# Editing a minibinder against a VapC family toxin

The target was a type II toxin-antitoxin system VapC family toxin from Planctomycetota.

Target sequence: MKRSAYLETTIIGYLAMRNSRDVRVAANQLSTREWWDDHRPDFDIFVSQFVLDECDQGDPTAADERRIYLKNIPVLDMNQAVEQLADAISMELQIPPKARIDAFHISMAAVHGVQFLLTWNCKHIANPEHRPRIERACRDRGIEPPLICTPFDMLEI

Starting minibinder: QVDVFEVYEDQLRRYRRSRGAGDDDRAVNSEFWREFIRFLYSALARGEDPTLDDFEDFLDRLI

Predicted complex (target, then binder):
């Protein structure tokens, strides 16, 4: 069976962006494009309505570009378990209300049993200081936490 | 300001030439991509954007 990956909003953002003159952004773009073009076929990929909603915001032309990548990706369902775990994660990490959606990304992957959560959100999601608390919140509820990775991390596997 | 994507395309062509490889040689393309991305993240970890000279030094060591 194929491994599974949840694509958090920043992954779609990096795929849709124009080539950046910022070296760090360019490195991340190259890594994300390599994963998408050459490694994505090895995974069953998923998004959520949170990803769709976040990708629709901002400049309409940029949103149209992001929408192209979202085509045909299955959308995971919201449910009470997702909401309860997201609340627990938000409280444990003290995520500010405006960034609460980051806890929902983690909870969506965890509750649906998705093995990998792919993201560039290193502030809240792929943050090493948060990982033990995320894992504890999941396991206290009998849920296996996802492996949270950047595209660069994934290419090392 | 260095255009990383232009440098990448130029250096990939030069790497392929040094290996006697065509455009479709996936193994050679993957070898170069891996070395190039490692170079970028290593430079970024040091806190400085690579210059054109840095990219040339990188390629010279690789060829």
């Amino acid at each position: 069976m194929k491994r599974s990956a949840y694509l958090e909003t920043t992954i779609i953002g990096y795929l849709a962006m124009r080539n950046s003159r910022d070296v760090r952004v360019a490195a991340n773009q190259l890594s994300t494009r390599e994963w998408w073009d050459d490694h994505r076929p090895d995974f069953d990929i998923f998004v959520s309505q949170f990803v769709l909603d976040e990708c629709d915001q901002g400049d309409p032309t940029a949103a149209d570009e992001r929408r192209i990548y979202l085509k045909n990706i299955p959308v995971l369902d919201m449910n009470q378990a997702v909401e309860q775990l997201a609340d627990a994660i938000s409280m444990e990490l003290q995520i500010p209300p405006k960034a609460r959606i980051d806890a929902f990304h983690i909870s969506m992957a965890a509750v649906h049993g998705v093995q990998f959560l792919l993201t560039w959100n290193c502030k809240h999601i792929a943050n090493p200081e948060h990982r033990p608390r995320i894992e504890r919140a999941c396991r206290d509820r009998g849920i296996e936490p996802p492996l949270i990775c950047t595209p660069f991390d994934m290419l090392e596997i | 300001q260095v255009d990383v994507f232009e440098v990448y395309e130029d250096q990939l062509r030069r790497y392929r030439r040094s290996r006697g490889a065509g455009d479709d040689d996936r193994a050679v393309n993957s070898e170069f991509w891996r070395e190039f991305i490692r170079f970028l993240y290593s430079a970024l970890a040091r806190g400085e954007d690579p210059t054109l000279d840095d990219f040339e030094d990188f390629l010279d060591r690789l060829i």

All structures and binding changes described here came from computational modelling of the interface, not from measurement.

## Step 1: Phe5Gln, Arg26Asn, Trp33His

Together, these edits reduced predicted binding, and the starting design remained the parent. In the binder's first helix, Phe5 had lain against target Asn19, Ala26, Gln29, Leu30 and Arg33, whereas glutamine reached only Asn19. In the second helix, Asn26 lost a marginal contact with target Asp38, and His33 gave up target Leu155 but kept Glu34 and hydrogen-bonded to the Leu30 backbone. Lost packing at position 5 was a plausible cost, though not an isolated one.

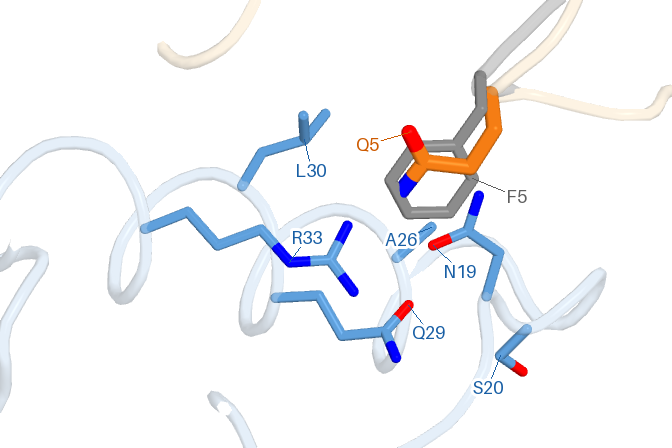
Phe5Gln beside target Asn19, Ala26, Gln29, Leu30 and Arg33, with the old side chain gray, the new one orange and the target's residues blue. In every panel, a dashed line is a polar contact in that particular model; the text counts only contacts that most of the models share.

## Step 2: Phe5Met, Arg38Lys, Tyr41Phe

This variant underperformed the parent in silico and was dropped. Met5 kept the neighbours of Phe5, while Lys38 lost only a faint contact with target Glu156. Phe41, in the second helix, still rested on target Ala27 and Phe152, but lacked tyrosine's hydrogen bonds to Asn28, Ser31 and the Ala27 backbone. The missing hydroxyl may have contributed, although binder Val4 and Ile37 also lost some packing.

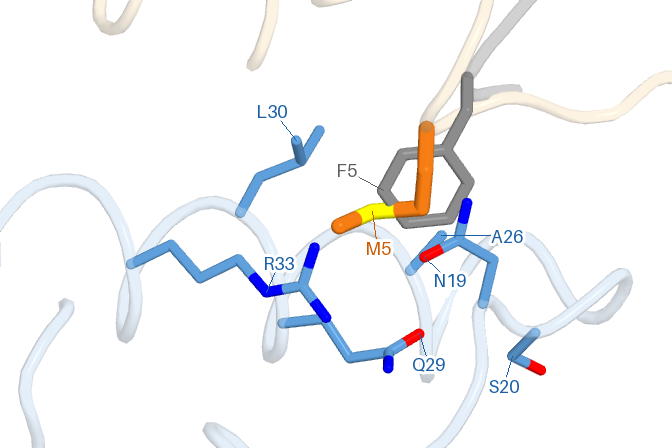
Phe5Met among target Asn19, Ala26, Gln29, Leu30 and Arg33.

## Step 3: Asp3Ser, Ile37Tyr, Tyr41Leu

Predicted binding fell sharply, so the parent stood. The variant could not be placed reliably on the target, leaving its contacts unknown. The edits removed the N-terminal loop's salt bridge to target Arg21, enlarged the side chain facing Ala27 and Leu30, and took away both the ring and the hydroxyl of binder Tyr41. Any of these could have mattered.

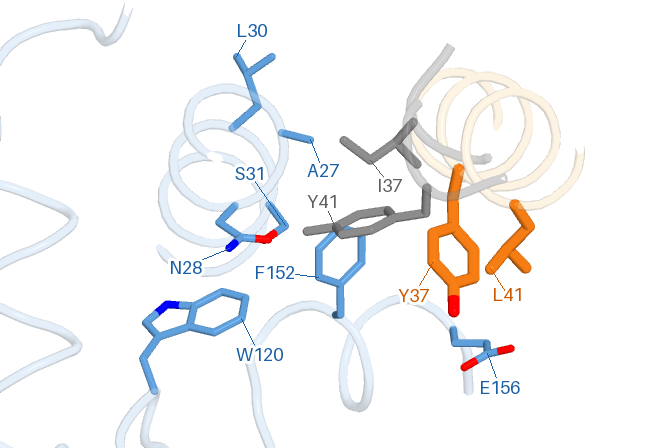
Ile37Tyr and Tyr41Leu near target Ala27, Asn28, Leu30, Ser31 and Phe152.

## Step 4: Val2Ala, Asp3Pro, Phe5Met

Predicted binding was reduced, and the edits were discarded. Binder Val2 had only grazed target Arg21, and alanine made no lasting contact. Proline could not replace the salt bridge from Asp3 to that arginine. Met5 held target Asn19, Ala26 and Leu30 but this time missed Gln29 and Arg33. The lost charge pair and thinner packing were both possible causes.

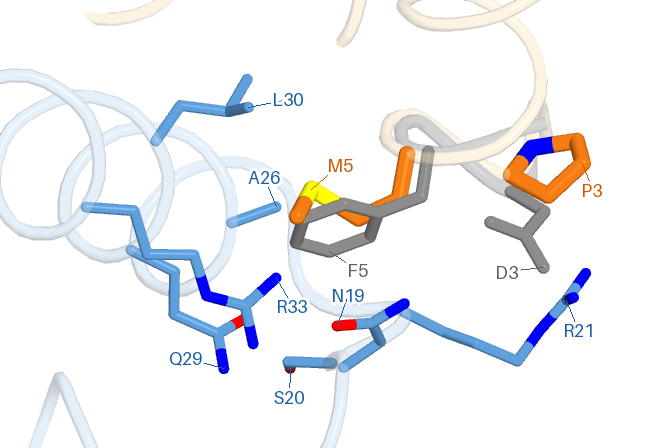
Phe5Met and Asp3Pro near target Asn19, Arg21, Ala26 and Leu30.

## Step 5: Phe5Ser, Phe36Asp, Arg38Leu

The combination heavily underperformed in silico and was set aside. No dependable binding arrangement emerged. In the parent, Phe5 and Phe36 had both covered target Leu30, while Arg38 had only brushed Glu156. Replacing two rings with a small polar group and a carboxylate probably suited that hydrophobic patch poorly.

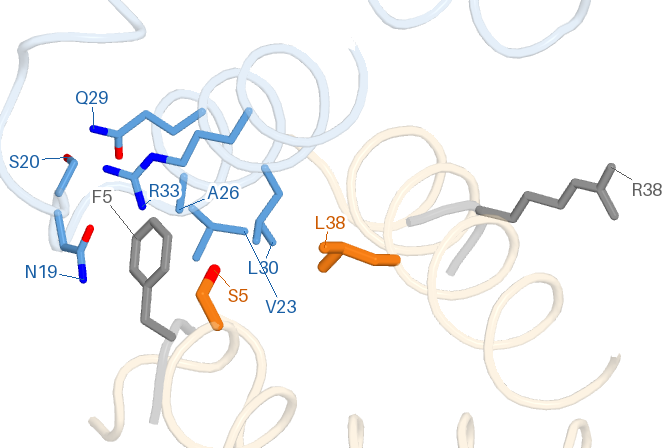
Phe5Ser and Arg38Leu, with the variant laid onto the parent's pose and target Asn19, Ala26, Gln29 and Leu30 drawn.

## Step 6: Trp33Arg

This single edit improved predicted binding, and the variant became the parent. Tryptophan had leaned on target Glu34 and Leu155. Arginine let go of Leu155, stayed against Glu34 and formed salt bridges with Glu34 and Asp37. A long, positive side chain apparently suited this acidic stretch of target helix better than a neutral ring. Binder Tyr8 also picked up target Leu30, and binder Ile37 reached Ser31.

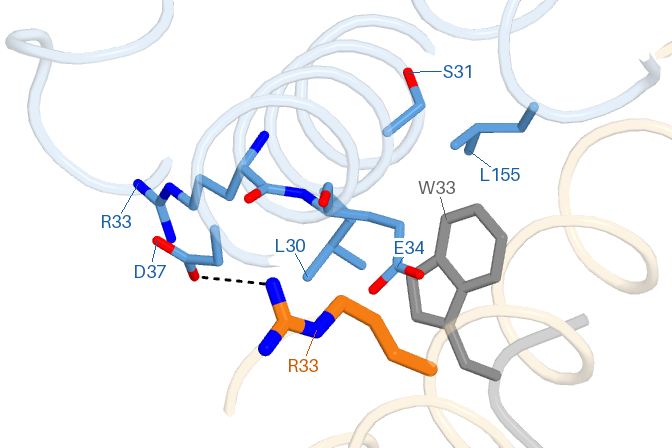
Trp33Arg with target Leu30, Glu34, Asp37 and Leu155.

## Step 7: Phe5His, Arg19Gln, Ile37Val

Predicted binding was essentially unchanged, and the parent was kept. His5 preserved most of phenylalanine's packing, losing target Arg33 but adding a hydrogen bond to Gln29. Binder position 19, in the first helix, stayed clear of the target. The shorter Val37 no longer reached target Glu34 but retained Leu30, Ser31 and Phe152.

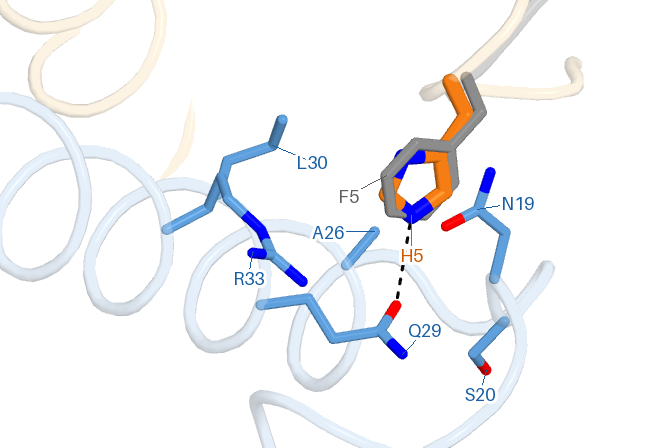
Phe5His beside target Asn19, Ala26, Gln29, Leu30 and Arg33.

## Step 8: Phe5His

On its own, this edit performed on a par with the parent in silico and was not adopted. Histidine again lay against target Asn19, Ala26, Gln29 and Leu30. Its flat ring, with nitrogens able to hydrogen-bond, seemed to fit this partly polar site, the bond to Gln29 perhaps offsetting the lost contact with target Arg33.

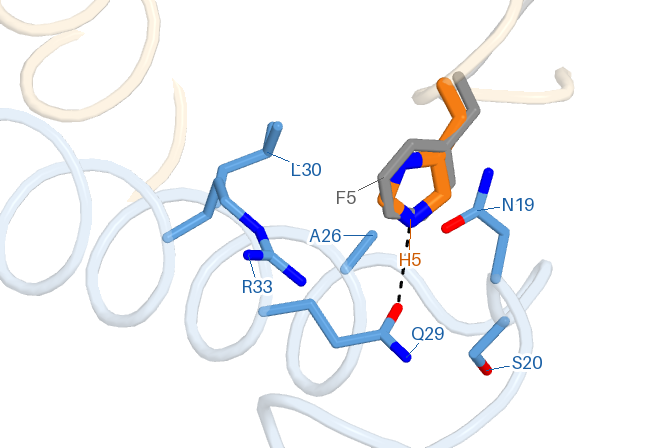
Phe5His with target Gln29 and nearby Asn19, Ala26, Leu30 and Arg33.

## Step 9: Val4Pro

No clear change in predicted binding followed, so valine stayed. Proline kept valine's contacts with target Val23 and Ala26 and added Arg21. Position 4 begins the binder's first helix, where proline is generally accommodated, and either compact nonpolar residue appeared to serve.

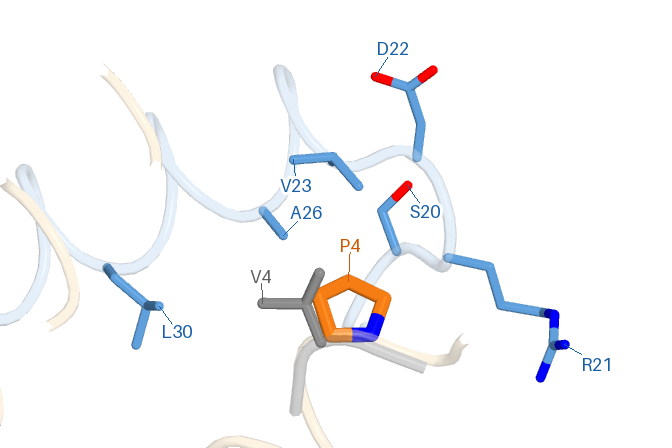
Val4Pro next to target Arg21, Val23 and Ala26.

## Step 10: Ile37Val

The variant matched the parent in silico without replacing it. Removing one methyl group cost the contact with target Glu34 but left those with Leu30, Ser31 and Phe152. The extra reach of isoleucine therefore seemed dispensable.

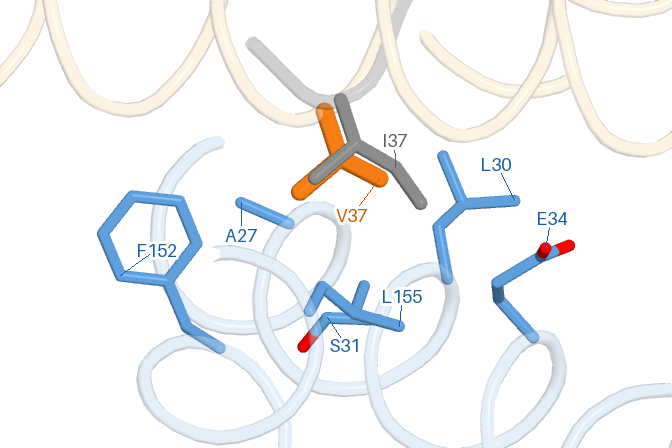
Ile37Val facing target Leu30, Ser31, Glu34 and Phe152.

## Step 11: Val4Pro, Phe5His, Asp49Ile

These edits left predicted binding about level, and none was carried forward. Pro4 and His5 repeated the contacts they had made separately. In the loop after the binder's second helix, Asp49 had rested on target Val23, which isoleucine only skimmed. A more hydrophobic residue thus produced no closer packing there.

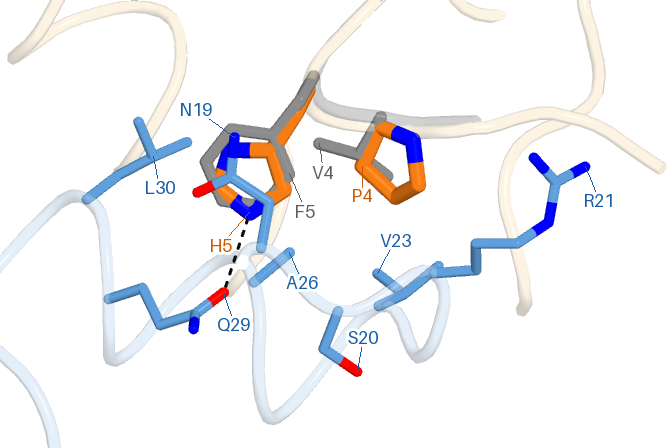
Phe5His and Val4Pro near target Arg21, Val23, Ala26, Gln29 and Leu30.

## Step 12: Ser18Ala

Predicted binding was unchanged, and serine was retained. Neither residue at this first-helix position engaged the target. Alanine generally favors helices, but any such benefit did not show in the prediction.

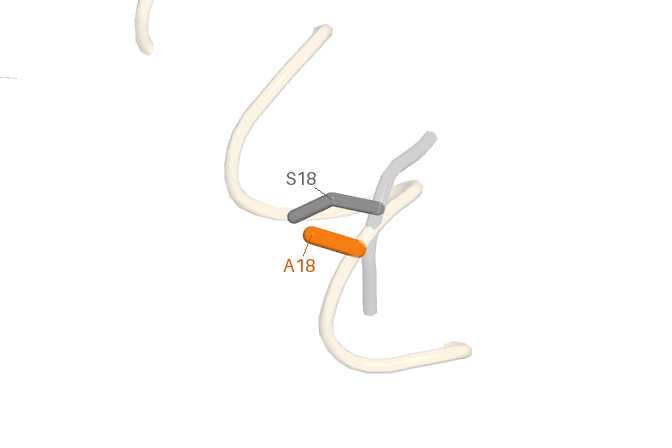
Ser18Ala, with no target residue close enough to be drawn.

## Step 13: Phe5His, Arg34Ile, Ile37Val

This design outperformed the parent in silico and replaced it, with all three edits carried forward. His5 and Val37 made the same contacts as before. In the second helix, Arg34 had hydrogen-bonded to the backbone of target Leu155, whereas isoleucine lay against target Glu34. Binder Arg33 gained packing with target Leu30 and Arg33.

Because Phe5His and Ile37Val had been neutral separately and in step 7, Arg34Ile was the likeliest contributor, perhaps by packing against the nonpolar stem of the glutamate. It was never tried alone, so the gain may have required the combination.

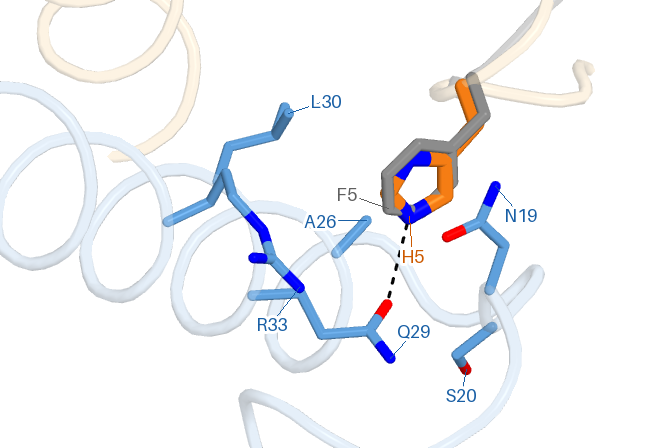
Phe5His against target Asn19, Ala26, Gln29 and Leu30.

## Step 14: Gln1Arg

The edit made no appreciable difference to predicted binding and was not kept. In this parent, the N-terminal glutamine made only glancing contact with target Arg21, and arginine did the same. The added charge formed no salt bridge.

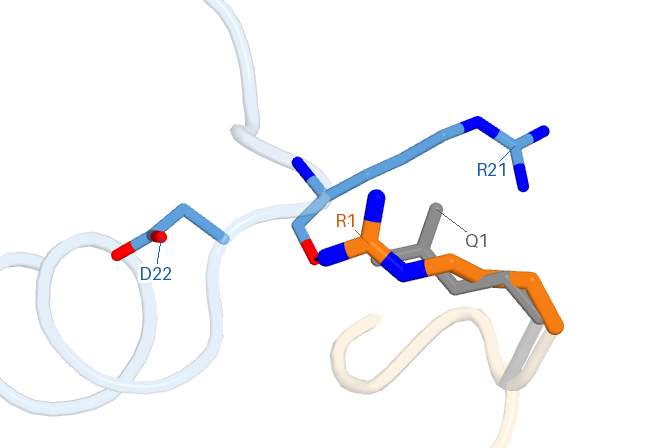
Gln1Arg near target Arg21 and Asp22.

## Step 15: Ser30Asn, Arg33Phe, Val37Phe

Predicted binding was greatly reduced, and the parent held. All three edits lay in the second helix. Ser30 had hydrogen-bonded to target Glu34, while asparagine bonded to His39 instead. Phe33 touched target Ser31, Glu34 and Leu155 but could not make arginine's salt bridges to Glu34, Asp37 and Asp38. Phe37 kept valine's neighbours and added Ala27.

Elsewhere, binder Arg26 lost its salt bridge to target Asp38, and binder Ile34 and Phe36 lost their packing. The loss of charge pairing agreed with step 6 as an explanation, though the bulk at position 37 may also have disturbed the fit.

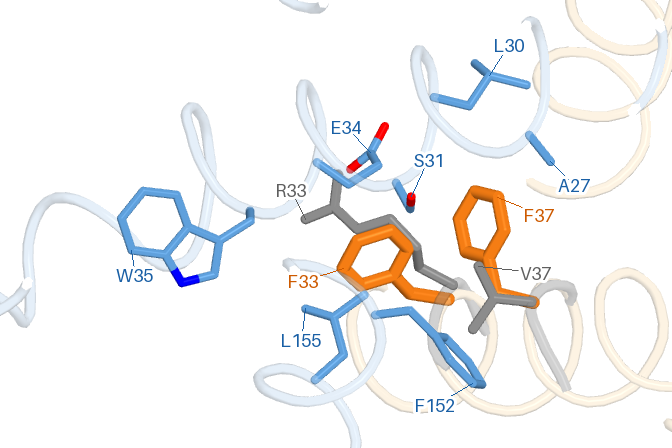
Arg33Phe and Val37Phe, with the old binder laid onto the new pose near target Ala27, Leu30, Ser31, Glu34, Phe152 and Leu155.

## Step 16: His5Leu, Tyr8Leu, Leu40Met

The variant underperformed in silico and was dropped. Leu5 lost the contact with target Leu30 and the hydrogen bond to Gln29. One helical turn along, Leu8 only grazed Ala26 and Leu30, where tyrosine had packed on Leu30. Met40, in the second helix, extended beyond target Ala27 to Val23 and Arg24.

The binder's N-terminal end made new contacts with target Asn19 and Ser20, but the salt bridges from binder Asp3 to target Arg21 and from binder Arg38 to target Glu156 disappeared. These losses and the poorer cover of Leu30 probably outweighed the gains.

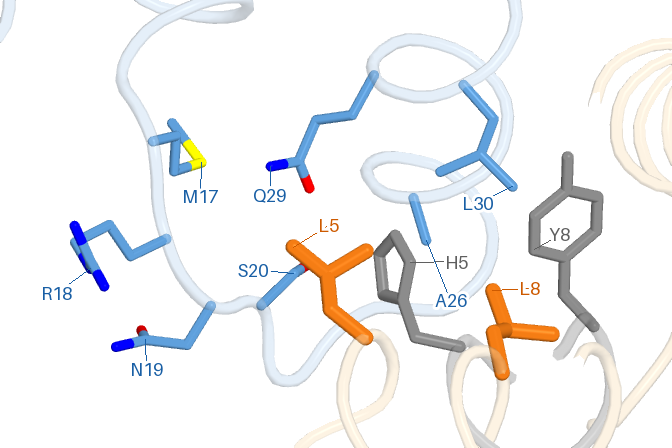
His5Leu and Tyr8Leu near target Asn19, Ala26, Gln29 and Leu30.

## The final design

The best design was that of step 13, carrying Phe5His, Trp33Arg, Arg34Ile and Ile37Val. Its predicted binding was far better than that of the starting design, and its interface was modelled with confidence.

Final sequence: QVDVHEVYEDQLRRYRRSRGAGDDDRAVNSEFRIEFVRFLYSALARGEDPTLDDFEDFLDRLI

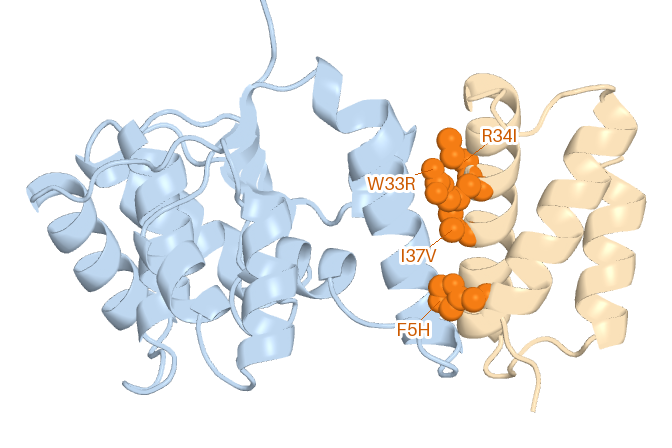
The whole final complex, with the target pale blue, the binder pale orange and the side chains that differ from the start as orange spheres.

## What this target wants from a binder

The predictions favored nonpolar cover along the target helix bearing Val23, Ala26, Ala27 and Leu30. Binder Val4, His5, Tyr8, Phe36, Val37, Leu40 and Leu44 supplied it. Position 4 accepted valine or proline, position 5 phenylalanine or histidine, and position 37 isoleucine or valine. Binder Tyr41 combined packing on target Ala27 and Phe152 with hydrogen bonds to Asn28 and Ser31.

Around that patch, the predictions favored complementary charge. The clearest evidence was for arginine at binder position 33, facing target Glu34, Asp37 and Asp38. Binder Asp3, Arg26 and Arg38 paired with target Arg21, Asp38 and Glu156, respectively. Beside target Glu34, binder Ser30 offered a hydrogen bond, and isoleucine at position 34 probably helped. Edits at binder positions 1, 18, 19 and 49 brought no evident gain.

Predicted binding was reduced in variants that removed the ring at binder position 5, 8 or 36, the hydroxyl at 41 or the charge at 3 or 33, or that put an aromatic at 37. Those changes always came with other edits, so they were things to avoid on circumstantial evidence only.